# Design review of a nanobody against archaeal thioredoxin

The starting design was a nanobody (VHH) seated against the active-site region of an archaeal thioredoxin, using all three CDRs and part of its framework. Structures and binding outcomes alike were predicted from models of the interface, not measured.

Target sequence: MLKRTSKSEQENRVEYPDSPVYVNDSTLEETVRKYPLLLVDFYADWCAPCKMVAPVLEEIVRRDLHGKLVVAKINVDENSKSAMKYQAMSIPTMIIFKNGQIVERIVGALPKSAILSKIRRYL

Starting design: DVQLVESGGGVVQPGGSLRLSCVASGYLSSFYYIGWYRQAPGKEREKVAHILNDGDTNYADSAKGRFTISRDESKNTVYLQMNSLRPEDTAAYYCRAVYLGSFELYWGQGTLVTVSS

Predicted complex (target, then binder):
Amino acid sequence: MLKRTSKSEQENRVEYPDSPVYVNDSTLEETVRKYPLLLVDFYADWCAPCKMVAPVLEEIVRRDLHGKLVVAKINVDENSKSAMKYQAMSIPTMIIFKNGQIVERIVGALPKSAILSKIRRYL
Amino acid sequence: DVQLVESGGGVVQPGGSLRLSCVASGYLSSFYYIGWYRQAPGKEREKVAHILNDGDTNYADSAKGRFTISRDESKNTVYLQMNSLRPEDTAAYYCRAVYLGSFELYWGQGTLVTVSS
């Protein structure tokens, strides 16, 4: 029987997050490379439809697609370089990356079932 | 479509005042959000103030008590009144508008404010 690492702190960490992670202009690219399936949510604190989508994404990452999807959130007021680079011309804009490549764009607030349907195409 | 034209920038002494104007090519009622942002040389663009279509306003900590955002529907214009200006307020100031409903985002081309002796 192979002995695993004795560092209990690392053994207690979840490999996949159970809630959205927050990124910025300097961390977005590495996050896109890190996870096989990533949804990036471009939002702003004042955006009412963004606030409607936020709990839906939290539920998807925690329950429906836990361990299969990572959600990253990026605030367009504080991260204009990424918003320009990925042409987030309206909010919310969600971009699905598979293996570092854009495979889907979701513009505007959609119901949970519609968002899930789009993500599941790439599992 | 949407064109946003900022004006009112210039050179002013510390403690002075300027009023910036942002004129939209469409009606102000078409926008949910209009905000003023600034970008100092070598720094990231940051929000200064915004006004929503219901008149609700918000200010960055650096602007509170000194700057006032307002709108004039008859002139299709949003203003930023800047008082008690400091050298650190030196920046290009940009207007940003967001459409009601679609939440499409637009930038103006900016107006330069220089606060120096």

Numbering is sequential along each chain and follows no antibody scheme. The interface centered on target W46, whose side chain was surrounded by binder Y33, H50, V98, F103 and L105, and whose backbone formed a hydrogen bond with binder Y32. In CDR3, F103 also covered target C47, P49 and I91, E104 rested on target S90, and L105 lay along target M89, S90 and I91. Backbone hydrogen bonds tied F103 to target I91 and L105 to target M89. Target D77 formed a salt bridge with binder R96 and a hydrogen bond with framework Y37, while framework E44 sat near another negative charge, target D25.

1. Carrying Y33A, the binder was predicted to bind about as well as the starting design, which was retained. The CDR1 tyrosine had leaned on target W46, whereas alanine made no steady contact, and binder L105 also lost its contact with target S90. That these losses cost so little suggested that the large ring at position 33 brought little net benefit.

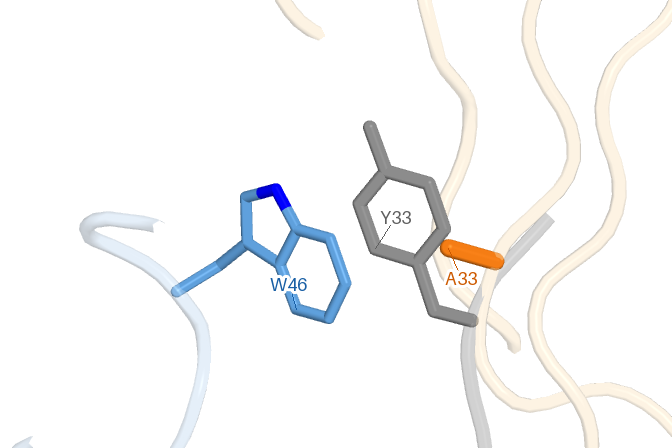
Close-up of Y33A near target W46, with the old side chain in gray, the new one in orange and the target in blue. Only one of the repeated predictions is pictured each time, with dashes for its possible hydrogen bonds; some don't hold up in repeat predictions, and the text doesn't count them.

2. E104D rendered the binder less potent in the prediction than the starting design and was dropped. The CDR3 glutamate had rested against target S90, but the aspartate variant could not be placed reliably. Since the charge was unchanged, the shorter reach or different backbone preferences of aspartate may have unsettled the stretch that paired with the target backbone.

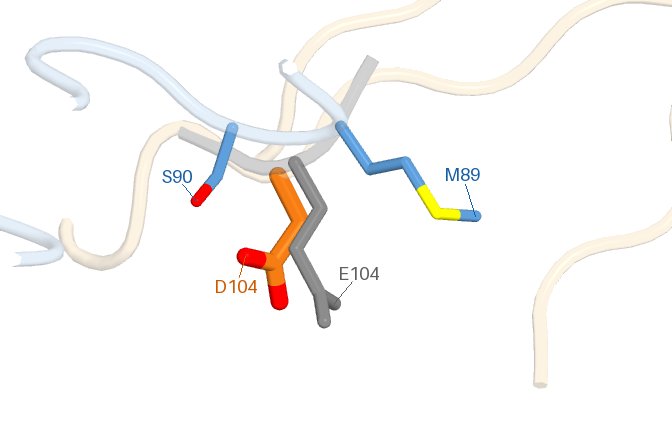
Close-up of E104D with target M89 and S90.

3. For the binder carrying V98P, the computed association was strongly disfavored relative to the starting design, and valine stayed. V98 in CDR3 had formed part of the wall around target W46, and with proline no dependable binding pose emerged. Proline restricts the backbone and removes its amide hydrogen, so it may have distorted the loop as well as changing a hydrophobic contact.

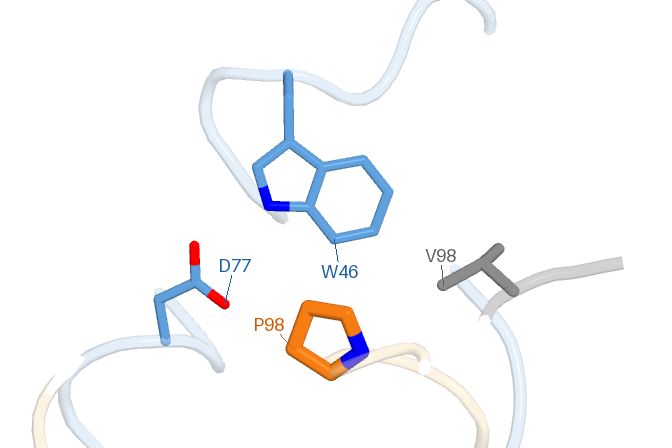
Close-up of V98P with target W46 and D77, the variant laid onto the earlier design's pose.

4. Carrying F103L, the binder was predicted to be far weaker than the starting design, and the substitution was discarded. The CDR3 phenylalanine had spanned target W46, C47, P49 and I91 while its backbone bonded to I91. The leucine variant had no trustworthy placement. Hydrophobicity alone seemed insufficient here, perhaps because this patch needed the breadth of a flat ring.

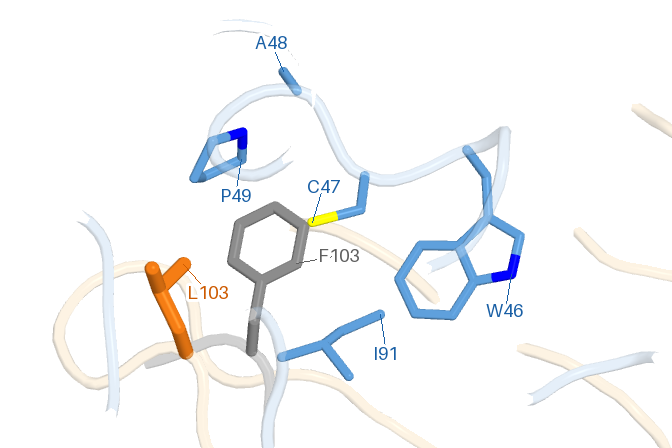
Close-up of F103L with target W46, C47, A48, P49 and I91.

5. Y32F lowered the predicted potency relative to the starting design and was not kept. The CDR1 tyrosine had hydrogen-bonded to the backbone of target W46, and the phenylalanine variant's position on the target was uncertain. One plausible reading was that a bulky ring at this site depended on its hydroxyl to sit favorably.

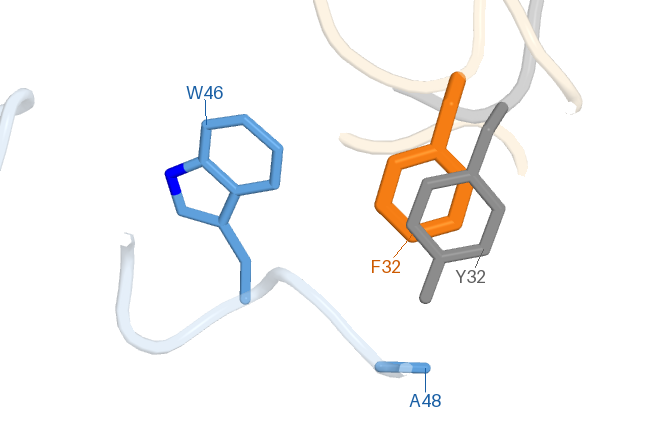
Close-up of Y32F with target W46 and A48.

6. For the binder carrying S102T, the modeled association was on par with the starting design, which remained the best design so far. The CDR3 serine had only grazed target S90 and I91, and threonine grazed S90 alone. The added methyl group apparently found little to bury against or collide with.

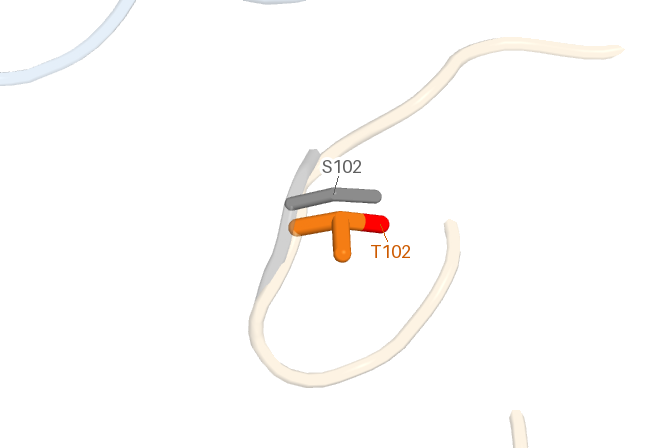
Close-up of S102T, with no target residue near enough to be drawn.

7. Carrying Y33V, the binder was predicted to be stronger than the starting design and became the best design so far. Valine preserved the contact with target W46 that alanine had lost, and framework K47 gained a salt bridge to target E78. A compact branched side chain may have supported the tryptophan while letting the framework settle more favorably than tyrosine allowed.

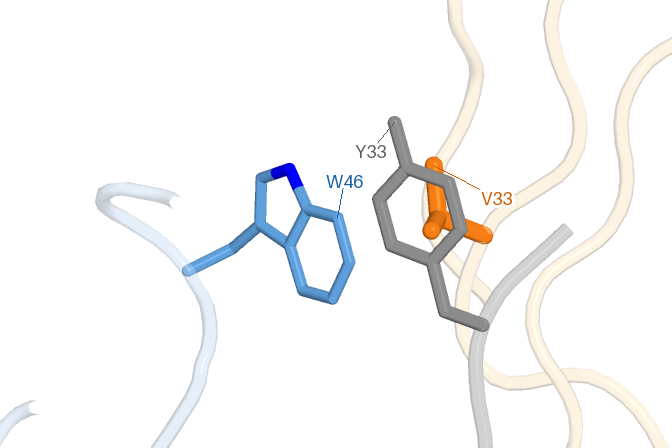
Close-up of Y33V with target W46.

8. L52D and F103L together rendered the binder less potent in the prediction than the best design so far, and neither was kept. In CDR2, L52 had by now come to lie against target W46, and aspartate gave up that contact. Leucine at 103 retained target C47, P49 and I91, including the backbone bond, but also lost W46. Poorer coverage of the tryptophan was a likely cause, although the cost could not be divided between the substitutions. F103L alone had already been harmful in the starting design.

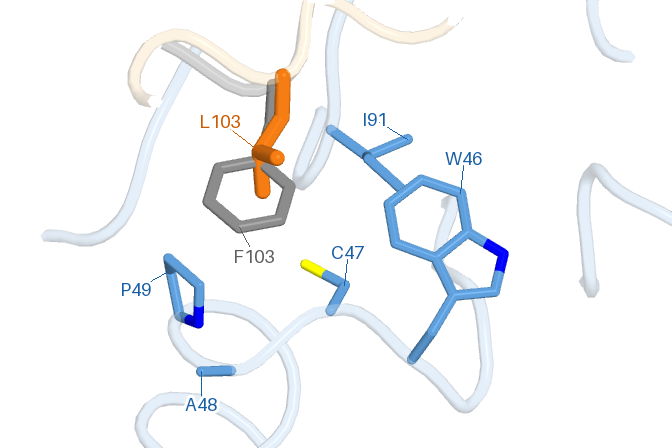
Close-up of F103L with target W46, C47, A48, P49 and I91.

9. For the binder carrying F103Y and E104R, the computed association was favored over the best design so far, and both were carried forward. Tyrosine maintained the ring's contacts with target W46, C47, P49 and I91, along with the backbone bond to I91. Arginine only brushed target M89 and S90, where glutamate had rested on S90. These contacts did not explain the gain, and neither substitution could be credited alone.

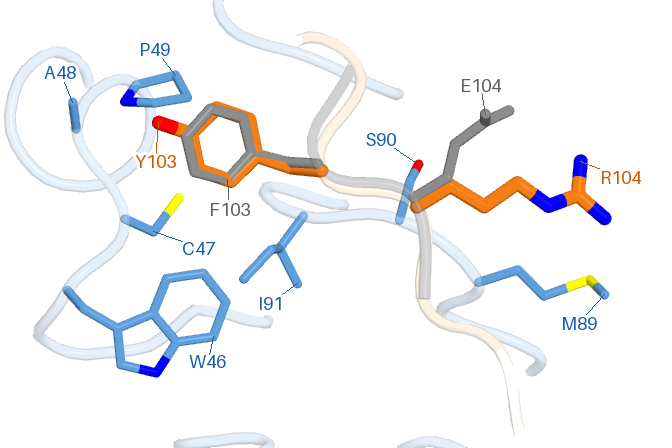
Close-up of F103Y and E104R with target W46, C47, P49, M89, S90 and I91.

10. Carrying L52V, the binder was predicted to be weaker than the best design so far, so leucine stayed. Leucine had reached target W46, while the shorter valine made no lasting contact with the target. Because both side chains are hydrophobic, the result pointed to reach as a requirement at this CDR2 position.

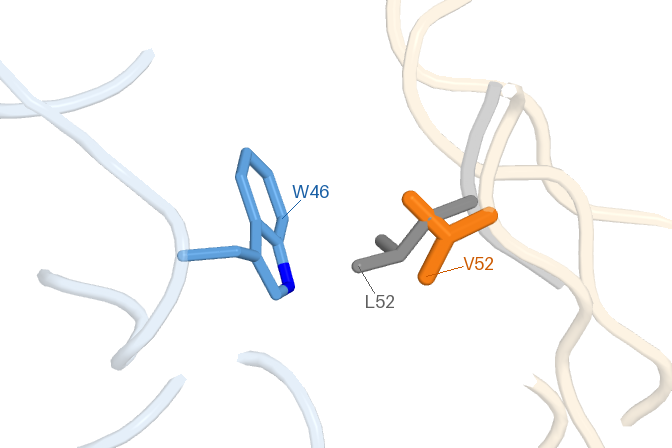
Close-up of L52V with target W46.

11. R104L reduced the modeled potency relative to the best design so far and was rejected. Leucine settled against target S90, where arginine had only skimmed M89 and S90, and framework R45 gained a contact with target S80. The added packing therefore did not account for the outcome. A long, charged side chain may simply have suited this interface edge better than a hydrophobic one.

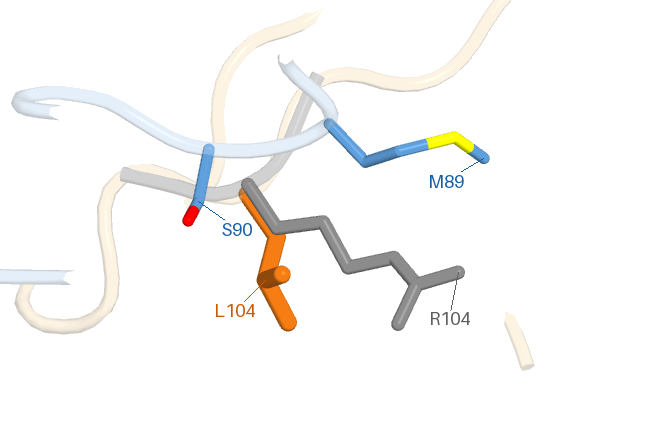
Close-up of R104L with target M89 and S90.

12. For the binder carrying N58E, the predicted association was disfavored relative to the best design so far, and asparagine was retained. Neither residue at this CDR2 position engaged the target steadily. Elsewhere, binder E44 again came close to target D25. Repulsion between those acids may have contributed, but any link to position 58 was indirect.

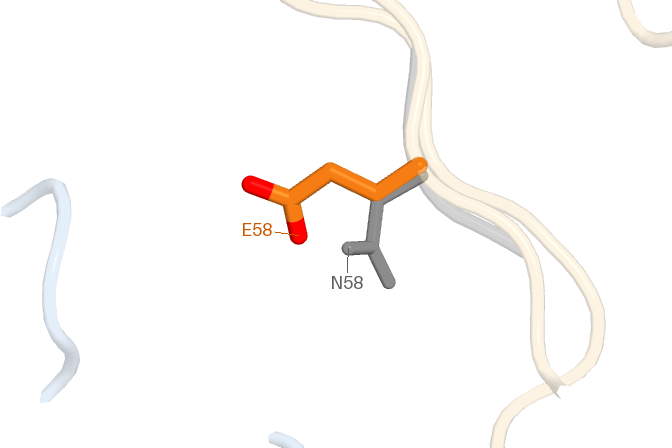
Close-up of N58E, with no target residue near enough to be drawn.

13. Carrying N58D, the binder was expected to bind much like the best design so far, and the substitution was not adopted. Aspartate, like asparagine, made no steady target contact, although framework R45 gained one with target S80. The tolerance of this acid argued against added negative charge as the sole reason for the glutamate result.

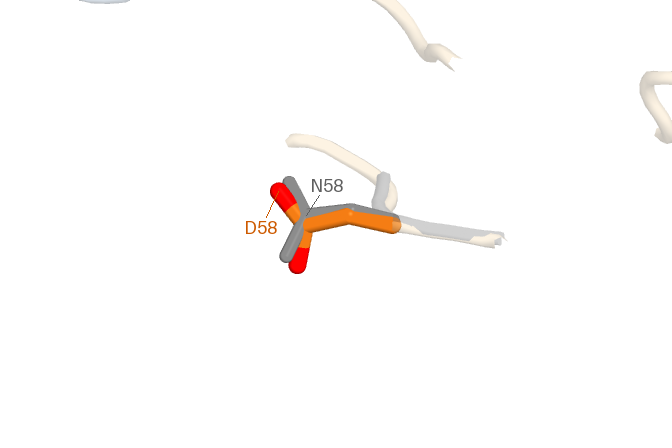
Close-up of N58D, with no target residue near enough to be drawn.

14. Y103I rendered the binder far less potent in the prediction than the best design so far and was dropped. Isoleucine still touched target W46, P49 and I91, but the contact with C47 and the backbone bond to I91 disappeared. Binder L105 also lost target S90. Replacing the flat ring with a side chain branched near the backbone may have shifted CDR3 out of alignment. Together with the leucine variants, this supported a preference for an aromatic residue at 103.

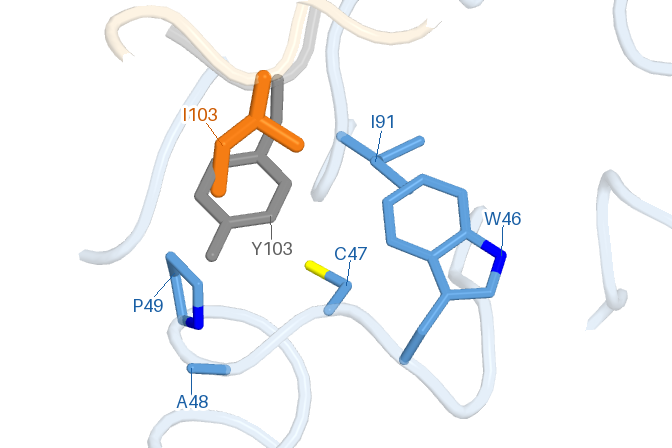
Close-up of Y103I with target W46, C47, A48, P49 and I91.

15. For the binder carrying L52F, the modeled association was favored over the best design so far, and the substitution was kept. Phenylalanine lay against target W46 as leucine had, and nearby binder H50 gained a contact with target D77. The larger aromatic surface probably fitted the tryptophan better, consistent with the loss of that contact by the shorter valine and aspartate.

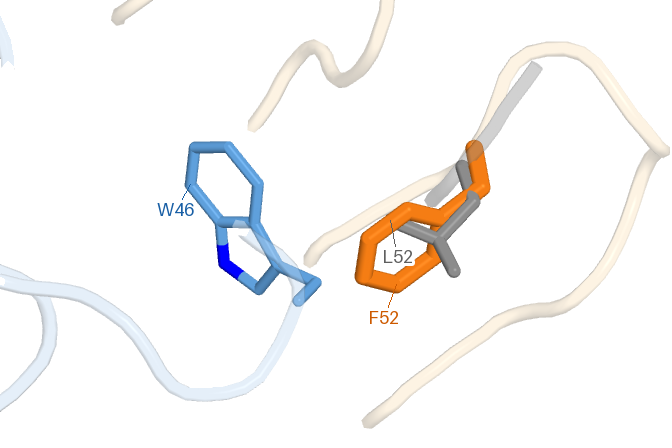
Close-up of L52F with target W46.

16. Carrying R96S, the binder was predicted to be far weaker than the best design so far, and arginine stayed. R96, at the base of CDR3, had formed the salt bridge to target D77. Serine had neither the charge nor the length to replace it, and the variant could not be positioned with confidence. The charge pair appeared to be an anchor for the whole interface.

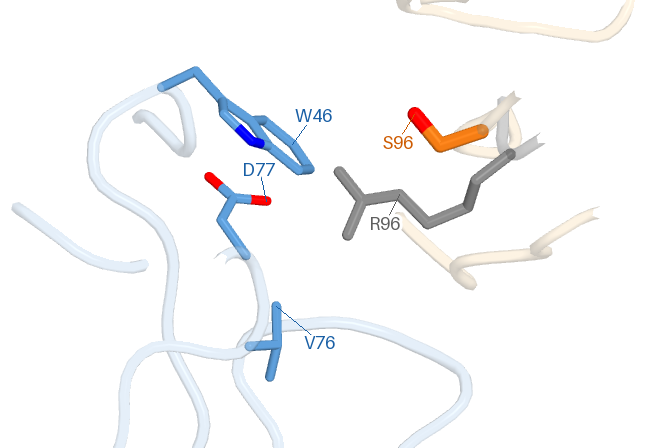
Close-up of R96S with target W46, V76 and D77.

17. S102T, tried again in the newer background, left the predicted potency about equal to that of the best design so far and was not carried forward. Serine and threonine both made only glancing contact with target S90 and I91. As before, the position seemed indifferent to this small change.

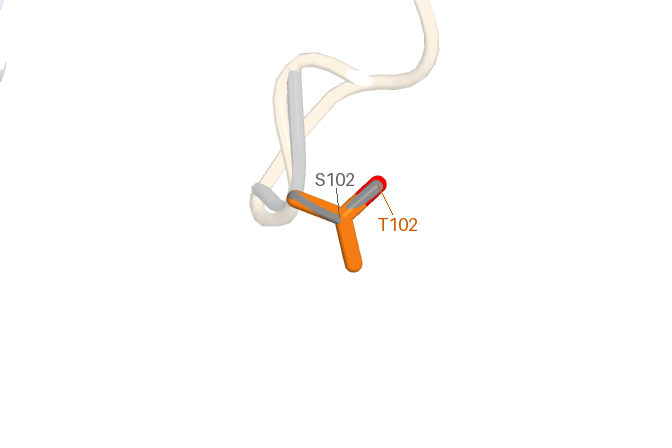
Close-up of S102T, with no target residue near enough to be drawn.

18. For the binder carrying Y32V, the computed association was favored over the best design so far, and the substitution was adopted. By this stage Y32 rested against target W46 without its original hydrogen bond, and valine preserved that packing. Framework W107 moved its contact from target S80 to M84, and binder R45 lost a backbone hydrogen bond to target S80. The smaller side chain may have let the binder reseat. This was compatible with the Y32F result, since that variant had kept the bulk while removing the hydroxyl from a design that still had the bond.

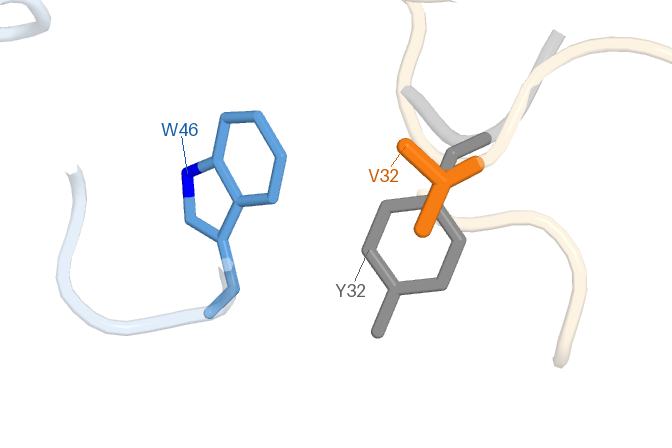
Close-up of Y32V with target W46.

The best design overall carried Y32V, Y33V, L52F, F103Y and E104R. It was predicted to bind far better than the starting design, and its interface was modeled with confidence.

Final design: DVQLVESGGGVVQPGGSLRLSCVASGYLSSFVVIGWYRQAPGKEREKVAHIFNDGDTNYADSAKGRFTISRDESKNTVYLQMNSLRPEDTAAYYCRAVYLGSYRLYWGQGTLVTVSS

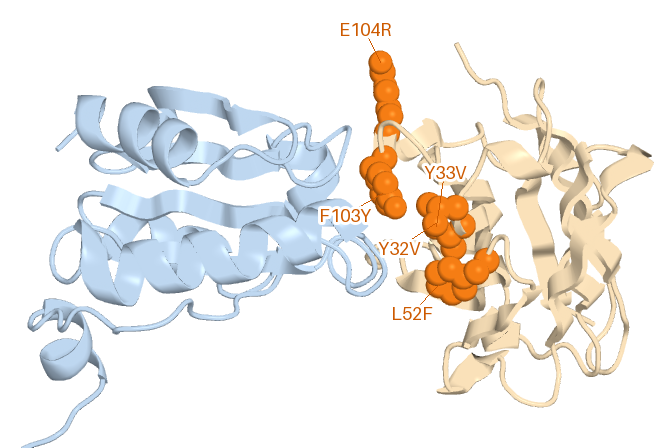
The whole final complex, with the target in pale blue, the binder in pale orange and the side chains that differ from the start as orange spheres.

The predictions favored a binder that enclosed target W46 in hydrophobic side chains sized to their positions: compact valines at 32, 33 and 98, and aromatic rings at 52 and 103. The ring at 103 also covered target C47, P49 and I91, while the backbones of binder 103 and L105 paired with target I91 and M89. Beside this patch, the models favored arginine at 96 opposite target D77. Binder H50 also touched D77, and the framework completed the interface, with K47 and E44 forming salt bridges to target E78 and K81 respectively, and R45 and W107 lying against target M84. Those supporting positions were never substituted, so their individual importance remained untested.

The predictions most strongly disfavored leucine or isoleucine in place of the ring at 103, proline at 98 and serine at 96. They also argued against a short side chain at 52, aspartate or leucine at 104, glutamate at 58 and, in the starting background, phenylalanine at 32. Threonine at 102 and aspartate at 58 made little difference. Overall, the models favored preserving the CDR3 backbone pairing and the salt bridge to target D77 while adjusting side-chain size around target W46.